Scientist: The target is FlaR, a DNA topology modulation protein from Bacillales: MGGTLNKIHIIGAVGSGKTTLARKLSNSLSLPLYELDNLVWERRKEGDIRRPPELRDAYLNEIIQLDRWIIEGAQHLWVNQSFQRADLMILLDVPYRQRVTQIMKRYVLQKAGMEKAHYTPSLQLLKKMFEWNNDYQNYERESILRMLEPYKNKLQIISSKKETKAFLDATVIPLK

The starting binder is a nanobody: EVQLVESGGGLVQAGGSLRLSCVASGITYPNLAMAWYRQPPGNERDWVATILVRVTRYADSVKGRFTVSRDNAKNTLYLQMNSLEPEDTATYYCWDVVREIWGQGTLVTVSS

The two are predicted to dock like this:
């Protein structure tokens, strides 16, 4: 008989659609969602403050001791304990141009008030998101794949919006 | 180039058992989301079973009689079919859910 998926870690560069996928999975599987950005940054009215690594890591450790969670984020260097405990890992590895388009679309929608933002939208932040996306494409992608190799038997790589939808349908509805 | 090849079909009497295999080739990482479908003669394809990592789901018509499993080391998906009935006669296809790739199919005929 089958089991259940209780612990999911989603990795993806900015603009990959990871947050959207995570929210949909959280709703469909009734799993609490933890965004890595909320561990890295303490959200304050006057502006977010980066947590010291020791506190960030302690917060992650508290979450992964729970029985049920979805963790999503672009960060991969300090979250190996989450990889080890996950039932399923997802890498959203969409093409560079698709990620760029999504970054621009989200910025415009957030500026118009049509989509919620974790960050105050600004040109400075938009520029930073492009820098992070370029770093992924040029430097980090291959390193991430190597890091995830030990977990390949529970790693699903998704490379398009079409594949994302197909995967979501498999988790919620057994029919095609 | 990813390909799926089913095998293990054949003729079996009602009440019998068969084990179907679906071997994936041309992959770098395992196919975590896989399904079995079947197409009875003259009919459309019907969903049979889905496996996502270790979570399995079955159509009501096969629940309790069919078991889907996977061997990641061999890149192989299995369908164990027990207590077969003539209504199970169909061409059985494996399906890579994420890549949306069908296998070639394997014919199962259940005689009364």
């Amino acid at each position: 008989m089958g089991g259940t998926l209780n612990k999911i870690h989603i990795i993806g560069a900015v603009g990959s659609g990871k947050t959207t996928l995570a929210r949909k999975l959280s709703n469909s599987l009734s799993l609490p969602l933890y965004e890595l950005d909320n561990l890295v940054w303490e959200r304050r009215k006057e502006g977010d403050i980066r947590r010291p690594p020791e506190l960030r890591d302690a917060y992650l450790n508290e979450i992964i001791q729970l029985d049920r969670w979805i963790i999503e984020g672009a960060q991969h260097l300090w979250v190996n304990q989450s990889f080890q405990r996950a039932d399923l890992m997802i890498l959203l590895d969409v093409p560079y141009r698709q990620r760029v388009t999504q970054i621009m679309k989200r910025y415009v929608l957030q500026k118009a008030g049509m989509e919620k933002a974790h960050y105050t939208p600004s040109l400075q932040l938009l520029k930073k998101m492009f820098e992070w996306n370029n770093d992924y494409q040029n430097y980090e992608r291959e390193s991430i794949l190597r890091m995830l190799e030990p977990y390949k038997n529970k790693l699903q790589i998704i490379s398009s919006k079409k594949e994302t939808k197909a995967f979501l349908d498999a988790t919620v509805i057994p029919l095609k | 180039e990813v390909q799926l090849v089913e095998s293990g079909g054949g003729l079996v009497q009602a009440g019998g058992s068969l084990r179907l295999s679906c071997v994936a080739s041309g992959i770098t990482y395992p196919n975590l989301a896989m399904a079995w479908y079947r197409q009875p003669p003259g009919n459309e394809r019907d969903w049979v079973a889905t496996i996502l990592v270790r979570v399995t789901r079955y159509a009501d018509s096969v629940k309790g009689r069919f078991t889907v499993s996977r061997d990641n080391a061999k890149n192989t998906l299995y369908l164990q079919m027990n207590s077969l009935e003539p209504e199970d006669t169909a061409t059985y296809y494996c399906w890579d859910v994420v890549r949306e790739i069908w296998g070639q199919g394997t014919l199962v005929t259940v005689s009364s």

How does it sit?

Colleague: All structures and outcomes here are computed, with no measurements behind them. Numbering runs sequentially along each chain. In the binder's CDR1 loop, Tyr29, Pro30 and Leu32 follow the target from Lys152 to Ile157. In CDR2, Leu52 meets target Leu5, Phe167 and Thr171, while CDR3 rests against the helix bearing Lys162 and Phe167. This is our template until an improvement replaces it.

Scientist: What do Y29L and T56V do in the first trial?

Colleague: They come out behind in the prediction. Leu29 keeps target Ile157 and adds Lys152 and Leu155, but Val56 loses threonine's hydrogen bond to the target's Gly2 backbone. Either edit could be responsible.

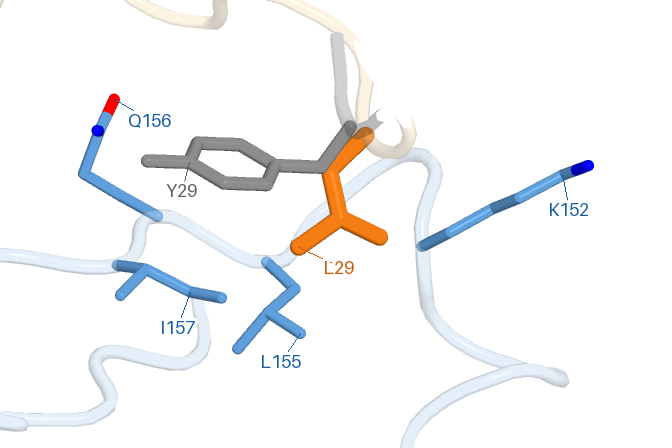
Y29L near target Lys152, Leu155 and Ile157, with the old side chain gray, the new one orange and target residues blue. Each close-up shows one of several predicted models, with close polar atoms joined by dashes; a bond that most other predictions lack is treated as absent in the text.

Scientist: And R57Y, in CDR2?

Colleague: It is predicted to weaken binding. Arginine hydrogen-bonds to the backbone of target Ala170 and Thr171, whereas tyrosine lies against Pro174, apparently a poor exchange.

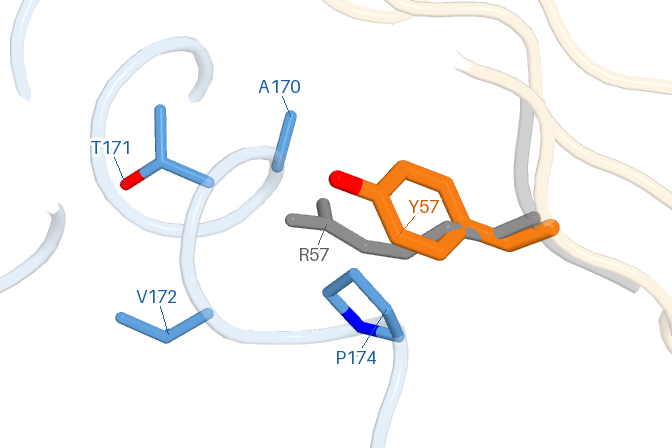
R57Y near target Ala170, Thr171 and Pro174.

Scientist: What about L32I, L52E and R57K together?

Colleague: The modelled interaction gets much weaker. No reliable placement emerges, so there are no new contacts to read. Putting a charge where Leu52 meets the target's nonpolar Leu5 and Phe167 is a plausible cause, though not isolated.

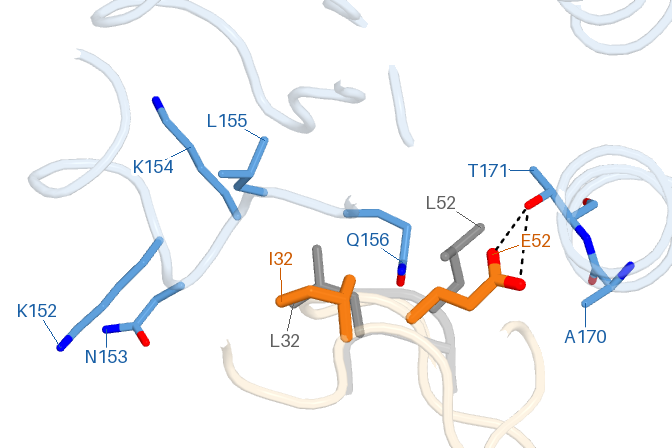
L32I and L52E with target Lys152 through Gln156, Ala170 and Thr171.

Scientist: How does V53I fare?

Colleague: It comes out behind in the prediction. Val53, in CDR2, touches target Leu5 and Leu88, while isoleucine retains only Leu88. The extra bulk may fit less well.

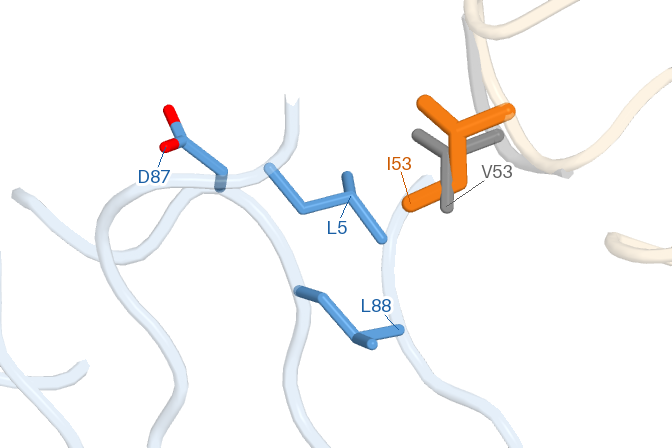
V53I beside target Leu5, Asp87 and Leu88.

Scientist: And L32I with L52R?

Colleague: That pair is predicted to weaken binding greatly, leaving the binder's position uncertain. Both charges at position 52 now accompany large losses, as might be expected on a nonpolar patch, but both trials also contain L32I.

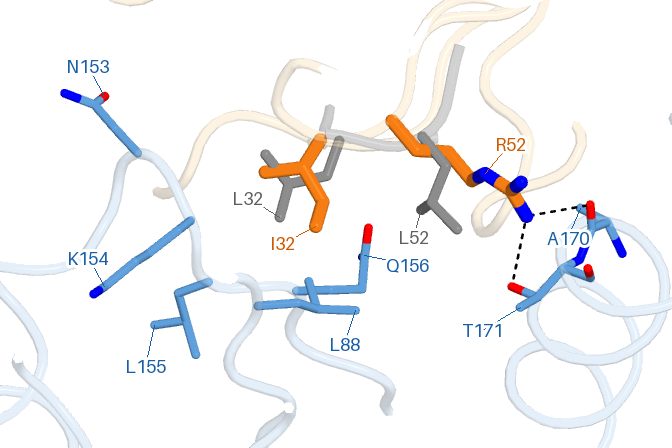
L32I and L52R with target Leu88, Leu155, Ala170 and Thr171.

Scientist: What happens with E100Q, in CDR3?

Colleague: The modelled interaction gets stronger, and Gln100 enters the template. Glutamate's salt bridge with target Lys162 becomes a hydrogen bond, and glutamine also touches Ala166. A neutral amide may be easier to settle against this helix.

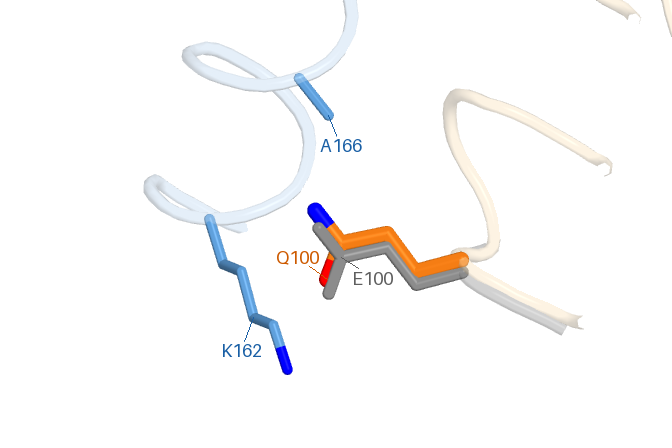
E100Q beside target Lys162 and Ala166.

Scientist: What about Y29F?

Colleague: It comes out about level in the prediction, so Tyr29 stays. In this template either ring lies against target Lys152, Leu155 and Ile157, suggesting that the hydroxyl adds little.

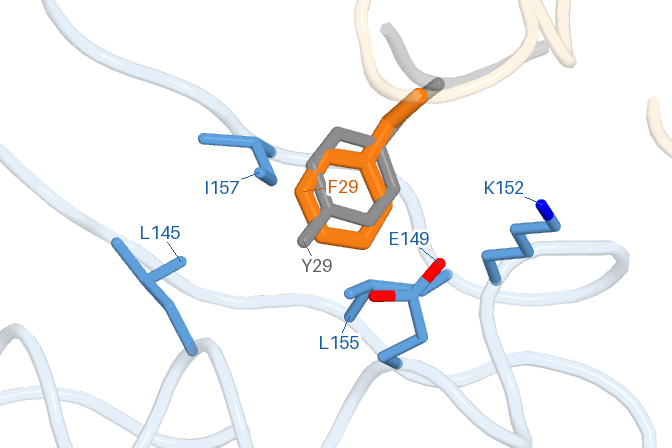
Y29F near target Leu145, Lys152, Leu155 and Ile157.

Scientist: And P30E, L32E and Y58K?

Colleague: They come out far behind in the prediction, with no dependable bound arrangement. In the template, Pro30 touches target Lys152, Leu32 covers Lys154 through Gln156, and Tyr58 has no lasting contact. Burying a charge at 32 or losing proline's rigidity could be costly.

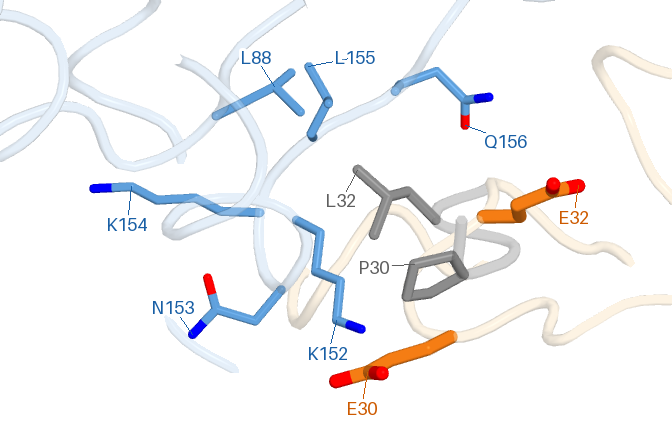
P30E and L32E with target Leu88 and Lys152 through Gln156.

Scientist: What do A33F and R54N do?

Colleague: They are predicted to strengthen binding, and both join the template. Ala33 only grazes target Gln156, whereas Phe33 reaches from CDR1 to Phe167, Ala170 and Thr171 on the helix. Asn54 gives up arginine's salt bridge with target Asp87 and just brushes Gly2 and Gly3. The ring's new packing is a plausible explanation, but this trial cannot separate the edits.

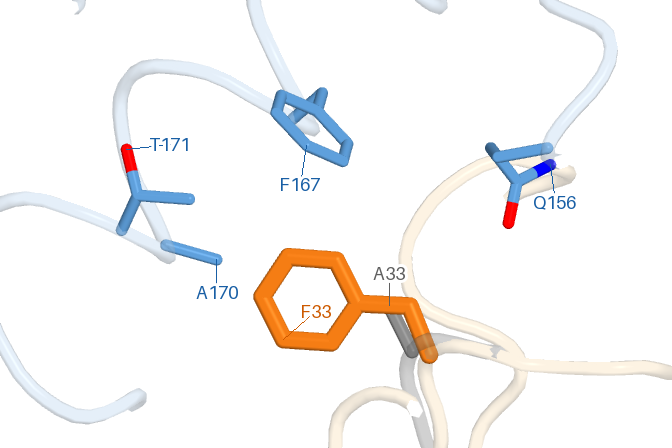
A33F beside target Gln156, Phe167, Ala170 and Thr171.

Scientist: How about L52F with Q100E?

Colleague: The modelled interaction gets weaker. Position 52 trades target Leu88 and Phe167 for Ala170 and Leu175, and binder Phe33 shifts off Ala170 and Thr171, so the rings may compete for space. Glu100 regains its salt bridge with target Lys162, but was already the less favored residue there.

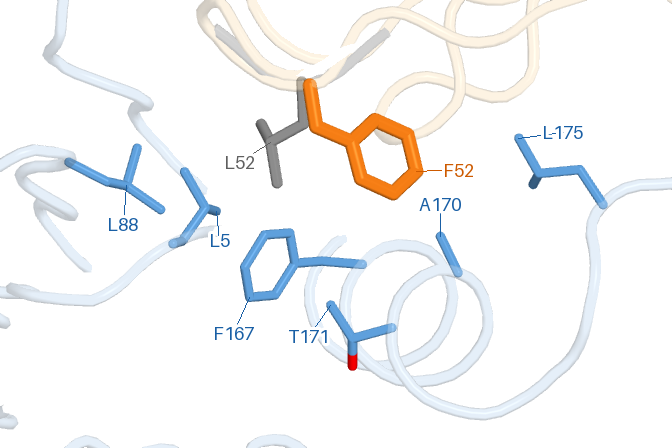
L52F among target Leu88, Phe167, Ala170 and Leu175.

Scientist: And Y29F, P30S and F33A?

Colleague: This trial comes out far behind in the prediction. Phe29 adds target Leu145, and Ser30 swaps proline's Lys152 contact for a hydrogen bond to Asn153, while Ala33 loses the helix contacts. Since Y29F alone changes little, suspicion falls on losing the ring at 33, the proline, or both.

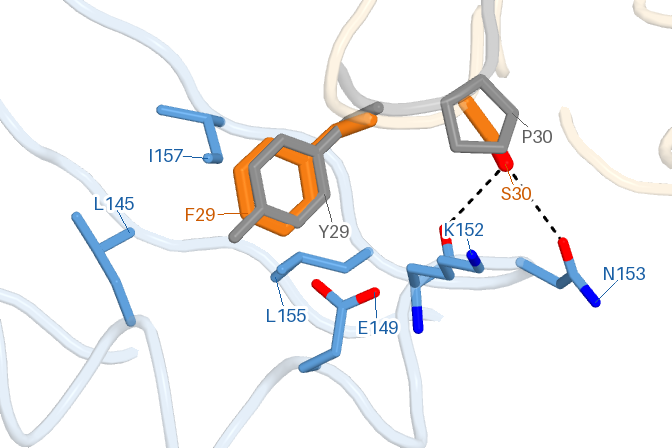
Y29F and P30S near target Leu145, Lys152, Asn153 and Ile157.

Scientist: What about F33L and R57G?

Colleague: They are predicted to weaken binding. Leu33 keeps target Phe167 and Ala170 but misses Thr171. Arg57 has no stable contact in this template, and glycine only skims target Pro174. Less coverage of the helix or a floppier CDR2 could explain it.

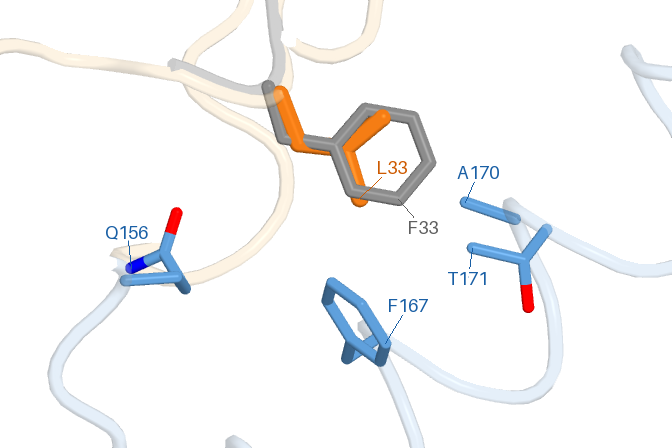
F33L beside target Phe167, Ala170 and Thr171.

Scientist: How do Y58L and V98Y fare?

Colleague: The modelled interaction gets much weaker, and the binder cannot be placed with confidence. Tyr58 makes no consistent contact, but Val98 in CDR3 nestles among target Gln156, Glu163 and Phe167, where tyrosine may be too large.

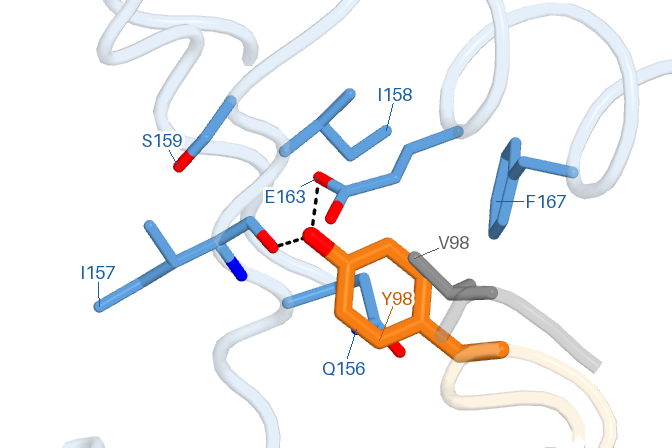
V98Y among target Gln156, Ile157, Glu163 and Phe167.

Scientist: And Y29F, N31I and L32I, all in CDR1?

Colleague: They come out ahead in the prediction, and the template takes all three. Phe29 adds target Leu145, Ile32 keeps leucine's contacts with Asn153 through Gln156, and position 31 has no steady partner before or after. Binder Arg57 and Arg70 gain hydrogen bonds to the backbone of target Gly3 and Asn153, respectively. The binder may seat better overall, though no single edit can be credited. Because Ile32 is tolerated here, the charges at 52 look likelier to explain those earlier losses.

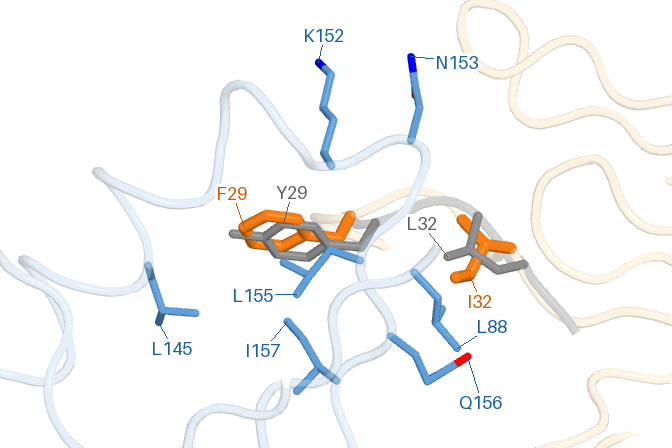
L32I and Y29F with target Leu145, Asn153, Leu155 and Ile157.

Scientist: What happens with I32V and V98K?

Colleague: They are predicted to weaken binding sharply. The shorter Val32 loses target Lys154 and Leu155. Lys98 hydrogen-bonds to the target's Ile157 backbone but leaves Phe167. Lost nonpolar packing at either site may outweigh that bond.

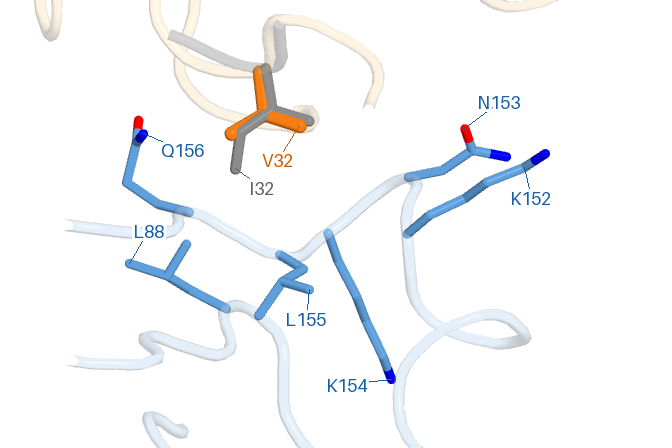
I32V near target Leu88 and Lys152 through Gln156.

Scientist: And F29S?

Colleague: The modelled interaction gets weaker. Phenylalanine spans target Leu145, Lys152, Leu155 and Ile157, while serine hardly reaches Ile157. It is probably too small and polar to cover this patch.

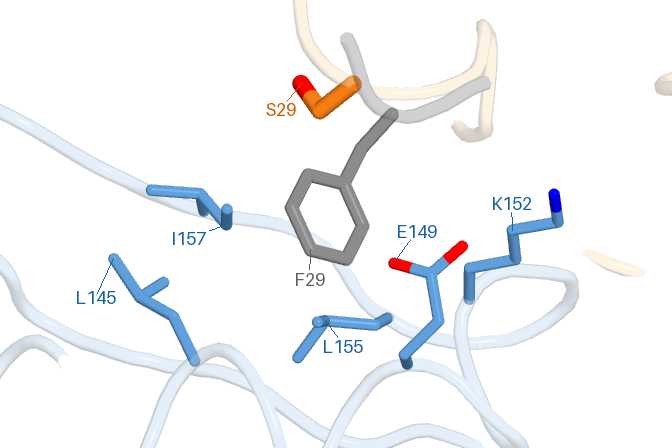
F29S near target Leu145, Lys152, Leu155 and Ile157.

Scientist: What about L52K?

Colleague: It comes out far behind in the prediction. Leu52 rests on target Leu5 and Leu88 in this template, and with lysine no trustworthy placement remains. This edit stands alone, supporting the inference that the nonpolar site tolerates charge poorly.

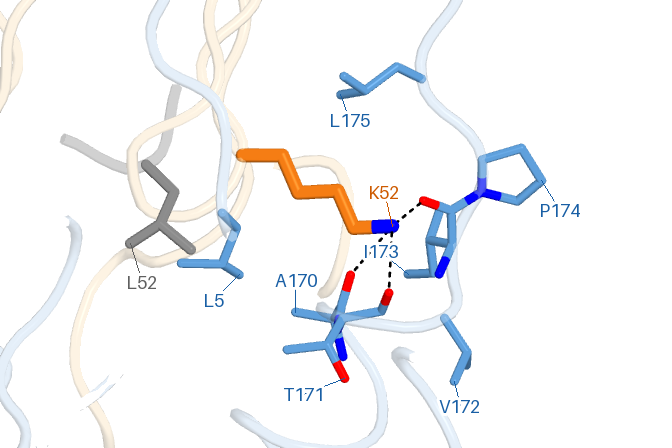
L52K near target Leu5 and Ala170 through Leu175.

Scientist: Which design is best overall?

Colleague: The template carrying Y29F, N31I, L32I, A33F, R54N and E100Q. It comes out far ahead of the start in the prediction, with a confidently modelled interface: EVQLVESGGGLVQAGGSLRLSCVASGITFPIIFMAWYRQPPGNERDWVATILVNVTRYADSVKGRFTVSRDNAKNTLYLQMNSLEPEDTATYYCWDVVRQIWGQGTLVTVSS

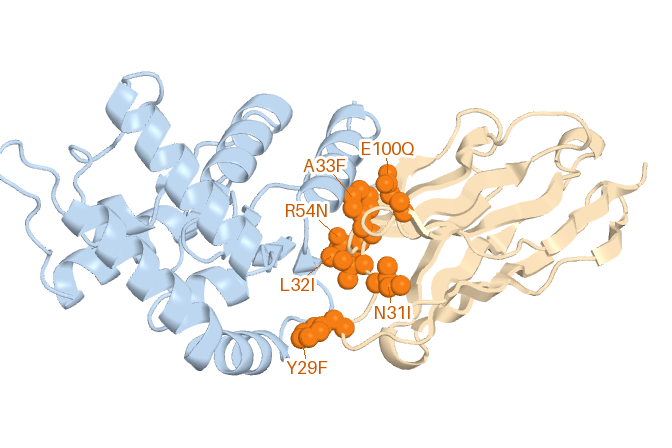
The whole final complex, with the target pale blue, the binder pale orange and side chains that differ from the start as orange spheres.

Scientist: So what does this target want from a binder?

Colleague: The predictions favor nonpolar side chains sized to their sites. In CDR1, that means an aromatic ring at 29 over target Leu155 and Ile157, proline at 30, leucine or isoleucine at 32 along Asn153 through Gln156, and phenylalanine at 33 against the Phe167 helix. In CDR2, they favor leucine at 52 on target Leu5 and Leu88, with valine at 53. In CDR3, they favor compact valine at 98 and glutamine over glutamate at 100. Hydrogen bonds from binder Thr56, Arg57 and Arg70 to the target backbone accompany this packing, while the starting salt bridges appear dispensable.

The predictions argue most clearly against charge at 52, and also against serine at 29 and isoleucine at 53. With less certainty, because those edits come in combinations, they disfavor a charged or shorter side chain at 32, a smaller one at 33, a ring at 52, and a bulky or charged one at 98.